# A nanobody at the cysteine of a PTS EIIB domain

A single cysteine sits in the middle of this binding site, on a strand that leads into a short loop bearing an isoleucine and a threonine, with two arginines just beyond. It belongs to the PTS transporter subunit EIIB from Bacillales, possibly one domain of a longer protein. The binder was a 121-residue nanobody. All structures and binding outcomes here were computed, not measured.

Target sequence: MKYEQLAKDILKNVGGKENINSVFHCITRLRFKLKDENIANTKEIEKLDGVISVIKSGGQYQVVIGNHVPDVFSAVLE

Starting nanobody: QVQLQESGGGLEQPGGSLRLSCATSGVTLRIQDIGWYRQAPGKQRELVATFIDARKLYYADFVEGRFTISRDNAKNTVYLQMNGLRPEDTAVYYCHALLDDDSGDYFEDYWGQGTQVTVSS

Predicted starting complex, target first:
């Protein structure tokens, strides 16, 4: 499933589940609180098909997808 | 309370133009995203064009240069200029705003009521 692969690629490039304190979402993006944002490979995430941009704001590492965000979020939680 | 009021929809011929407006009011938090989604019958709502993080512009691939999003901060209004309309652009167009606080702990999506755009076949 294409959302499952995108979720796997995002997880890999944020440093895996071990680097994630929490994840939430809104309509446009995933909102990660990472243990160490320096582990995340932002350039690789920004190249992923379906990722519009990465925003670092308010202590969050946000991956903007724009569409299908609840489906990507559910796949991340697996 | 936050309100998003769309206007400007209607019936148009292929190749025609419409300008959608979204007036915002009651905003007490930062607008992180503001823009337009659309939903055709039987389809999922899809992103058309948006400002991300107050200034970065994004357009969906299907826009193909035909639509332009713009913003007038003095009027608290976001516009979508739609040119070169096609029958497949027929949908309800929704204004969307993502508001958050600076900490990121509070965020909320708001939607307008939608405005119908119909392009004859």
């Amino acid at each position: 499933m294409k959302y499952e692969q995108l979720a796997k690629d995002i997880l890999k490039n944020v440093g895996g589940k071990e680097n994630i304190n929490s994840v939430f979402h809104c309509i446009t993006r995933l909102r990660f609180k990472l243990k160490d944002e320096n582990i995340a490979n932002t350039k690789e995430i920004e190249k992923l098909d379906g990722v519009i941009s990465v925003i670092k704001s308010g202590g969050q590492y946000q991956v903007v997808i724009g569409n299908h965000v609840p489906d990507v979020f559910s796949a991340v939680l697996e | 309370q936050v309100q998003l009021q769309e206007s400007g929809g209607g019936l148009e011929q292929p190749g025609g133009s419409l300008r959608l407006s979204c007036a915002t009011s009651g905003v007490t938090l930062r607008i992180q995203d503001i823009g337009w989604y659309r939903q055709a019958p039987g389809k999922q709502r899809e992103l058309v064009a948006t400002f991300i993080d107050a200034r970065k512009l994004y357009y969906a691939d299907f826009v193909e240069g035909r639509f332009t999003i713009s913003r007038d901060n003095a009027k608290n209004t976001v516009y979508l200029q739609m040119n070169g309309l096609r029958p497949e652009d027929t949908a309800v167009y929704y204004c969307h705003a993502l508001l958050d606080d600076d900490s990121g702990d509070y965020f909320e999506d708001y939607w307008g009521q939608g405005t119908q755009v119909t392009v004859s076949s």

Numbering runs sequentially along each chain, without an antibody scheme. Each round made substitutions in the parent, the best design up to that point, and compared the variant with it.

## CDR1, CDR2 and CDR3 across the target's strands

Round 1 changed Arg30 to Pro and Gln32 to Gly in CDR1, and predicted affinity moved downward. Arg30 had hydrogen-bonded to the target's Ser57, while Gln32 had rested against target Arg29 and bonded to Arg31 and Gln62. Neither replacement has a polar side chain, and neither kept a steady contact. The two losses could not be weighed separately, and the parent stayed.

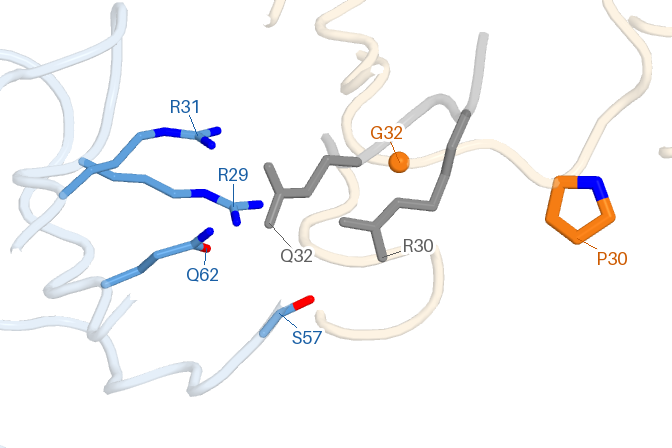
Arg30 to Pro and Gln32 to Gly near target Arg29, Arg31, Ser57 and Gln62, with old side chains gray, new ones orange and the target's residues blue. Only one of the repeated predictions is pictured each time, with dashes for its possible hydrogen bonds; the discussion ignores those that don't recur across predictions.

Round 2 paired Gly104 to Lys with Asp109 to Asn in CDR3, and the prediction came back sharply down. Gly104's backbone had bonded to target Gln60, but lysine found no lasting partner. Asp109 had lain against target Ile27 and bonded to its backbone, whereas asparagine only grazed it. The binder's framework also lost its hold on target Gly66. Either substitution could have been responsible.

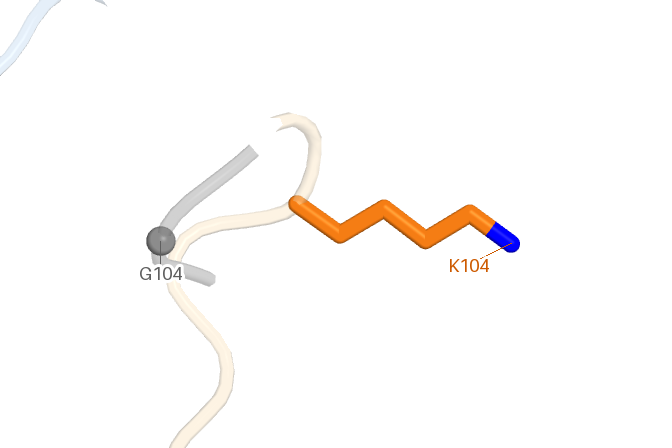
Gly104 to Lys, with the old binder laid onto the new pose and no target residue close enough to draw.

In round 3, changing Asp109 to Glu was expected to make binding weaker. Glutamate kept the bond to the backbone of target Ile27 and also reached Cys26, although the binder's Arg30 let go of target Ser57. The local contacts did not explain the decline. Perhaps the longer side chain could make the same bond only with some strain.

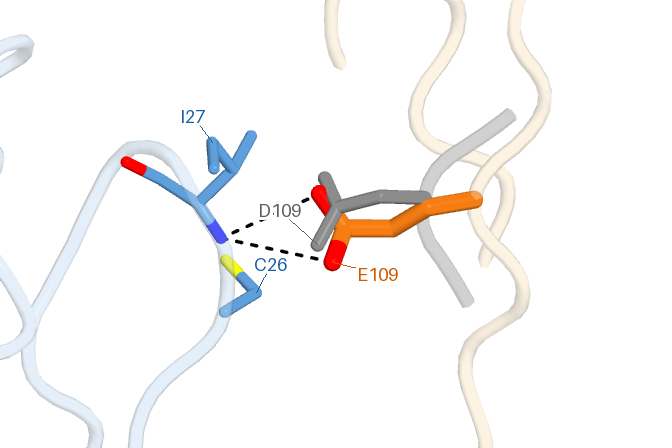
Asp109 to Glu beside target Cys26 and Ile27.

Round 4 applied Lys56 to Arg in CDR2 and Phe107 to Thr in CDR3, and predicted binding went down. Lysine had leaned on target Ser53, which arginine merely brushed. The phenylalanine ring had covered target Phe24, His25, Cys26 and Arg31, and the much smaller threonine reached only Arg31. That lost surface was a plausible cause, though the pairing left it unproven.

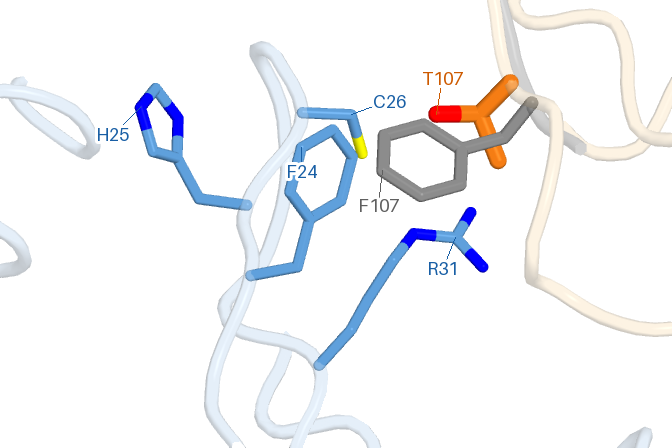
Phe107 to Thr at target Phe24, His25, Cys26 and Arg31.

Round 5 combined Lys56 to Arg with Gly104 to Gln, and the variant's computed affinity was higher than the parent's. Arg56 made no steady contact. Gln104 kept the backbone bond to target Gln60, lay along Ser57, Gly58 and Gln60, and hydrogen-bonded to Arg31 and Gln62. A neutral amide can both donate and accept hydrogen bonds, which suits such a polar patch. The contacts pointed toward the glutamine, but it was not tested alone. Both substitutions were carried forward.

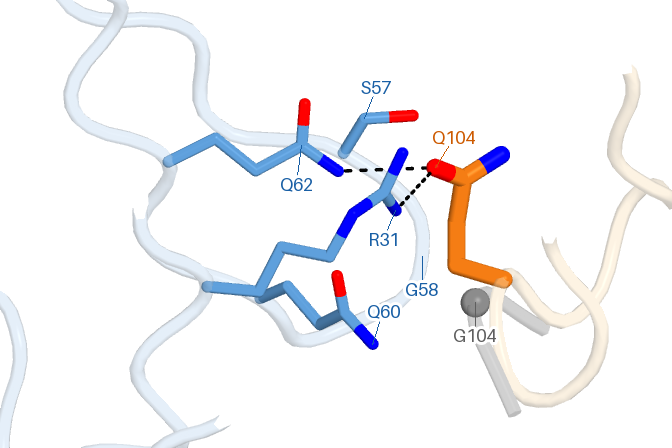
Gly104 to Gln among target Arg31, Ser57, Gly58, Gln60 and Gln62.

## Around the target's Arg29 and Arg31

In round 6, where CDR1's Asp33 was changed to Phe, predicted affinity fell steeply. The aspartate had formed a salt bridge with target Arg29 and a hydrogen bond with Thr28. Phenylalanine could make neither and only skimmed Arg29. New contacts elsewhere, including a salt bridge from the binder's Asp100 to target Arg31, evidently did not compensate.

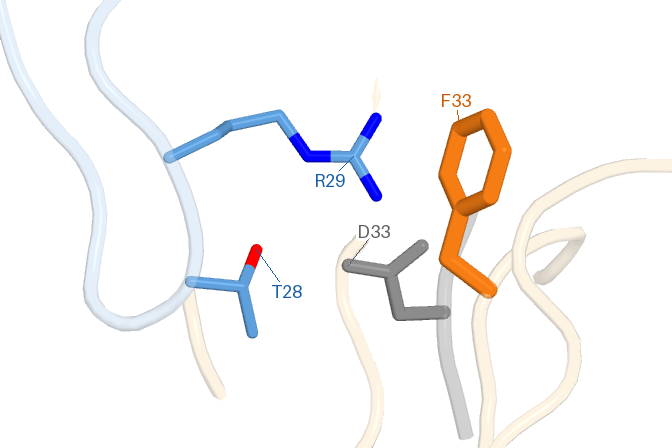
Asp33 to Phe next to target Thr28 and Arg29.

Under round 7's Gln32 to Thr and Phe107 to Thr, modelled affinity moved far downward. The parent had used these side chains to approach target Arg31 from both CDR1 and CDR3, and both were now shorter. The variant could not be placed reliably on the target, so its contacts were unknown and the blame could not be divided.

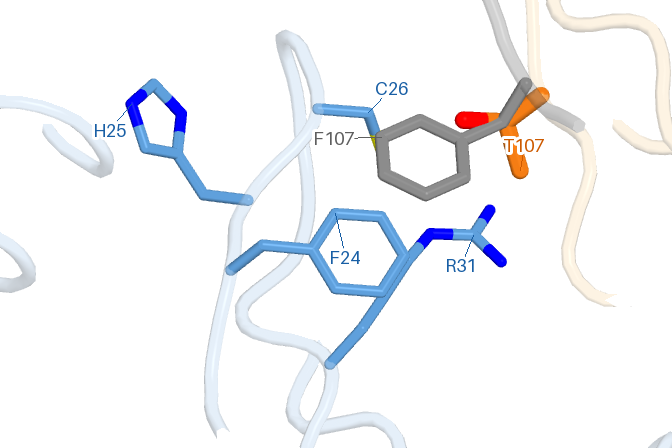
Phe107 to Thr, shown with target Phe24, His25, Cys26 and Arg31.

Round 8 tested Phe107 to Thr alone, and the binding prediction dropped a long way. Threonine again touched only target Arg31, giving up Phe24, His25 and Cys26. The binder's Tyr37, Gln44 and Gln104 also lost hydrogen bonds. This isolated the substitution and suggested that the broad aromatic ring helped seat the whole nanobody.

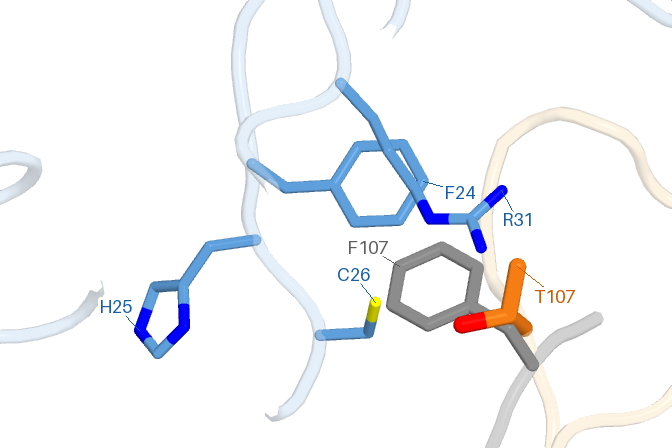
Phe107 to Thr on its own, facing target Phe24, His25, Cys26 and Arg31.

In round 9, changing Asp100 to Val in CDR3 was predicted to make binding tighter. Aspartate had held no steady contact, and valine only just reached target Arg31. Elsewhere, the binder's Asp33 settled against target Thr28, and Gln104 gained a bond to Ser57 while easing away from Gln60. The direct contacts explained little, so the benefit may have come through the shape of the loop. Val100 joined the parent.

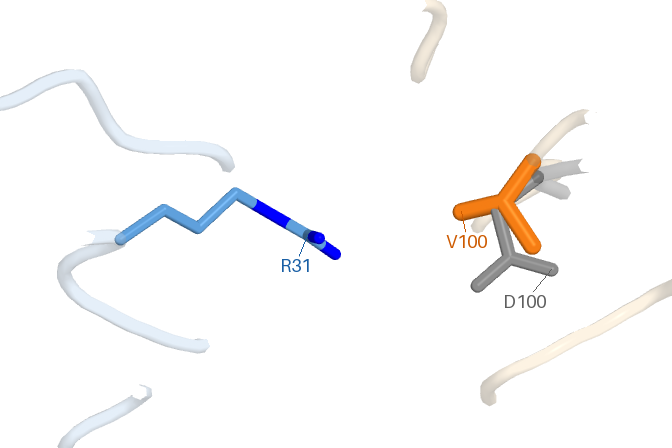
Asp100 to Val near target Arg31.

## CDR2 and the target's hydrophobic patch

Round 10 changed the binder's Ile52 to Glu, and predicted binding went down heavily. This isoleucine had sat loosely near the target's Arg29, Ile52, Ile55 and Val64. No trustworthy pose emerged for the variant, so any explanation is tentative. A charged group would probably be costly to bury among these mostly greasy neighbours, even with an arginine close by.

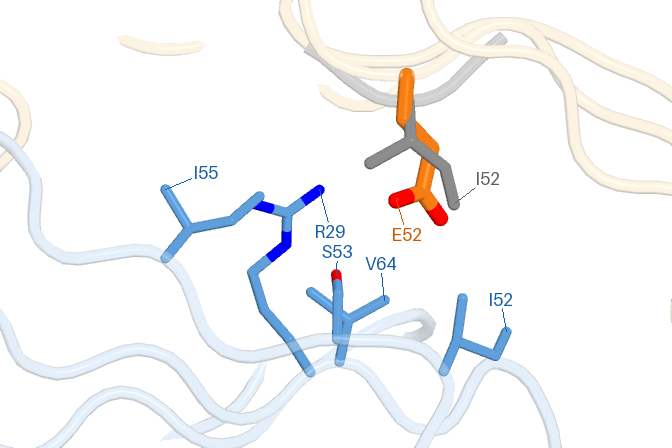
Binder Ile52 to Glu, laid onto the earlier design's pose, with target Arg29, Ile52, Ser53, Ile55 and Val64.

Round 11 changed the same Ile52 to Phe, and computed affinity seemed about the same as the parent's. The ring made fuller contact with the target's Thr28, Ile52 and Val64, while the binder's Asp33 lost its close fit against Thr28. The position apparently accepted a larger hydrophobic side chain without rewarding it. Isoleucine was retained.

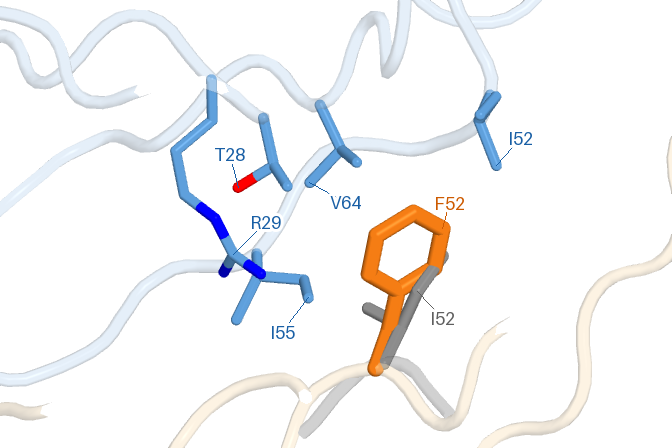
Binder Ile52 to Phe among target Thr28, Arg29, Ile52, Ile55 and Val64.

## CDR3 around the target's Cys26 and Ile27

In round 12, where Leu98 to Asp and Asp109 to Glu were made together, predicted affinity declined. Asp98 touched target Cys26 as leucine had, and Glu109 preserved the contacts with Cys26 and Ile27. The binder's Gln32 lost its bond to target Gln62. Since Glu109 alone had already been unfavourable in an earlier parent, the result said little about Asp98.

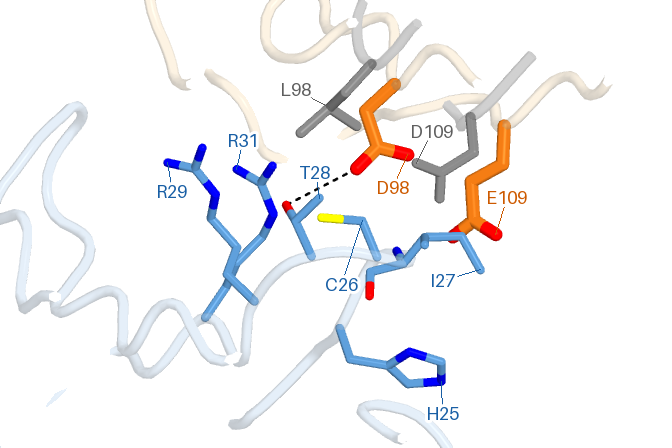
Leu98 to Asp and Asp109 to Glu around target Cys26, Ile27, Arg29 and Arg31.

Under round 13's Asp109 to Ser, modelled affinity moved downward. Serine lost the contact with target Cys26 and the bond to the Ile27 backbone, keeping only a glancing touch on Ile27. The binder's Tyr37 came away from Ile27 too. Serine was probably too short to stand in for the carboxylate.

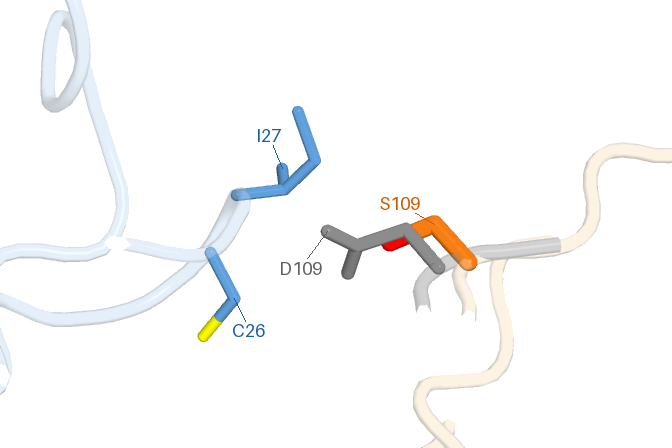
Asp109 to Ser beside target Cys26 and Ile27.

Round 14 changed Leu98 to Val, and the binding prediction came back up on the parent's. Valine met target Cys26 just as leucine had. The binder's His96 now rested on target Ile27, while Gln32 lost its bond to target Gln62 and Asp53 left target Ile55. A more compact hydrophobic side chain may have let CDR3 sit more comfortably. The contacts alone did not settle this, since His96 had made the same contact in less successful variants. Val98 was carried forward.

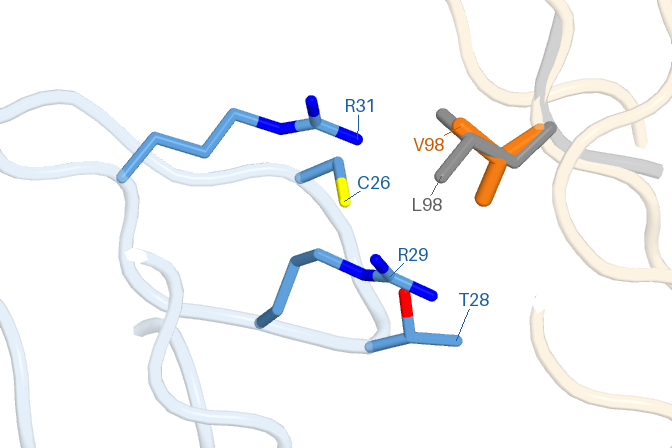
Leu98 to Val near target Cys26, Thr28, Arg29 and Arg31.

In round 15, changing Asp109 to Leu was expected to make binding much weaker. Leucine still lay against target Cys26 and Ile27, but it could not hydrogen-bond to the Ile27 backbone, and the binder's Tyr37 picked up a bond there instead. Filling the space was apparently not enough. Alongside the glutamate result, this suggested that both the polar group and its reach mattered.

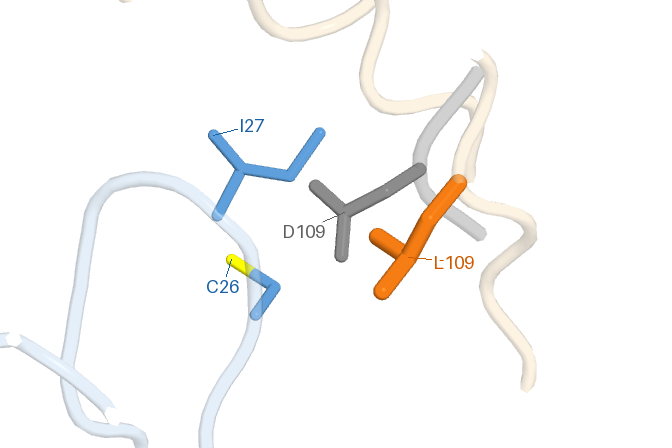
Asp109 to Leu against target Cys26 and Ile27.

## The target's Arg31 and its neighbours

Round 16 applied Gln32 to Val and Gln104 to Gly, and predicted binding went down sharply. Valine gave up Gln32's contacts with target Arg29 and Arg31. Glycine kept the backbone bond to target Gln60, but the side-chain bonds to Arg31, Ser57 and Gln62 vanished. The binder's Asp53 also lost a salt bridge to target Arg29. Removing both amides looked costly, though neither one's share was known.

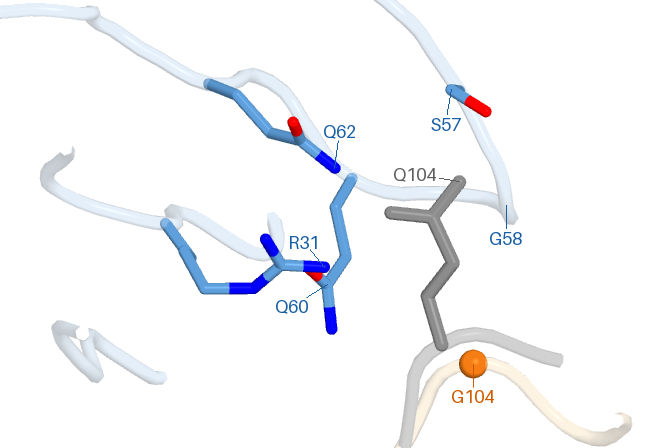
Gln104 to Gly at target Arg31, Ser57, Gly58, Gln60 and Gln62.

Round 17 changed Val98 to His, and the variant's computed affinity was far lower than the parent's. Histidine stayed on target Cys26 and even added a hydrogen bond to Arg31. However, the binder's Phe107 lost contact with target His25 and Arg31, and Asp109 left Cys26. The bulkier ring seems to have crowded its neighbours, at a cost the new bond could not repay.

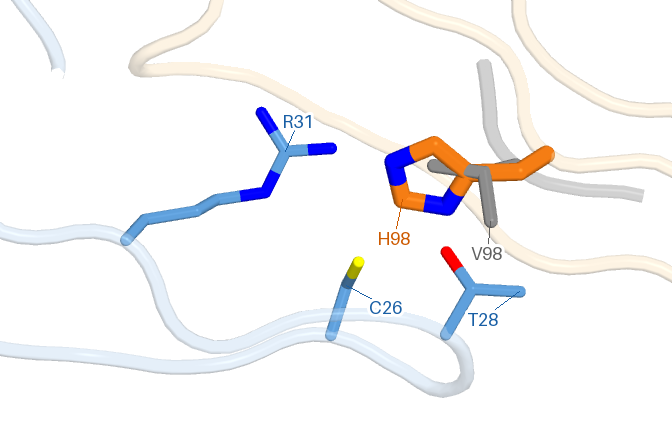
Val98 to His near target Cys26, Thr28 and Arg31.

## From the target's Ile27 to Ser53

In round 18, where Asp109 to Ser was made in the parent carrying Val98, predicted affinity fell steeply. Serine again lost target Cys26 and the Ile27 backbone bond, and scarcely reached Ile27 at all. No other contacts changed, which tied the decline more directly to the missing aspartate.

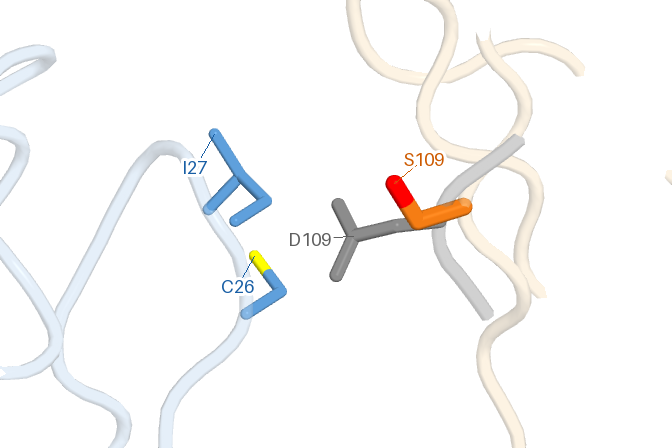
Asp109 to Ser in the Val98 background, with target Cys26 and Ile27.

Under round 19's Arg56 to Thr, modelled affinity hardly moved. In this parent, arginine hydrogen-bonded to target Ser53, and threonine made no steady contact. That bond seemed to be worth little, which fitted the idea that Gln104 had driven the gain in round 5. The parent stayed.

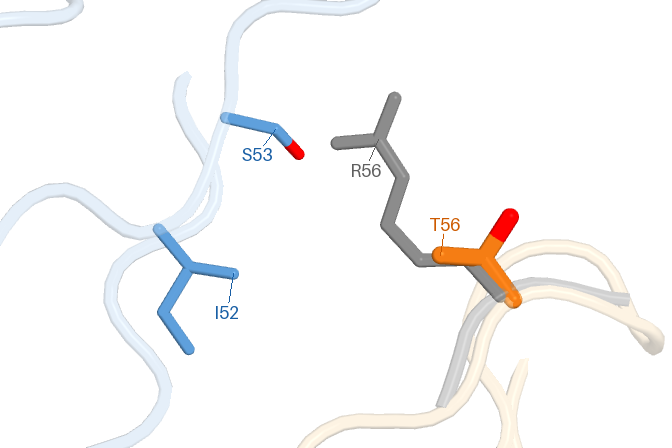
Arg56 to Thr near target Ile52 and Ser53.

## What this target wants from a binder

The best design was the parent from round 14, carrying Lys56 to Arg, Leu98 to Val, Asp100 to Val and Gly104 to Gln. It was predicted to bind far better than the starting nanobody, with a confidently modelled interface.

Final nanobody: QVQLQESGGGLEQPGGSLRLSCATSGVTLRIQDIGWYRQAPGKQRELVATFIDARRLYYADFVEGRFTISRDNAKNTVYLQMNGLRPEDTAVYYCHAVLVDDSQDYFEDYWGQGTQVTVSS

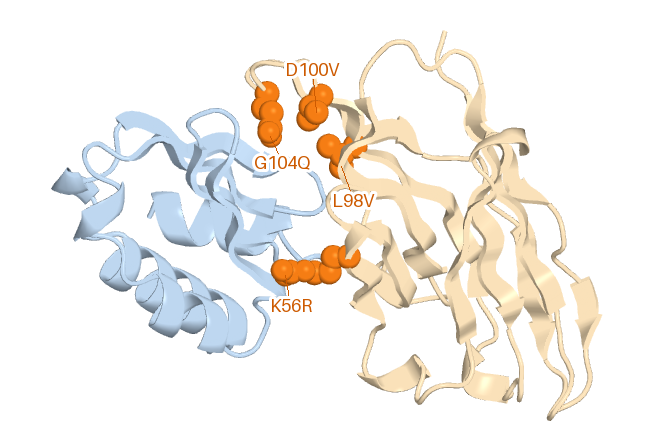
The whole final complex, with the target pale blue, the binder pale orange and the side chains that differ from the start as orange spheres.

The predictions favoured a close fit around the target's Cys26 and Ile27. That meant an aromatic ring at binder position 107, a compact hydrophobic valine at 98, and aspartate at 109 to meet the Ile27 backbone. The binder's Tyr37, His96 and Trp111 also surrounded Ile27, and Asp105 paired with target Lys33, but these were never varied.

Near the target's arginines, the predictions favoured polar partners. The binder's Asp33 paired with Arg29, and glutamines at 32 and 104 bonded to Arg31, although the evidence for those glutamines came from paired substitutions. Valine was preferred to aspartate at binder position 100, isoleucine or phenylalanine served at 52, and 56 accepted threonine as readily as arginine.

The changes to avoid, by these predictions, were shrinking Phe107, putting a bulky ring at 98 or in place of Asp33, placing an acid at binder position 52, and replacing Asp109, even with glutamate.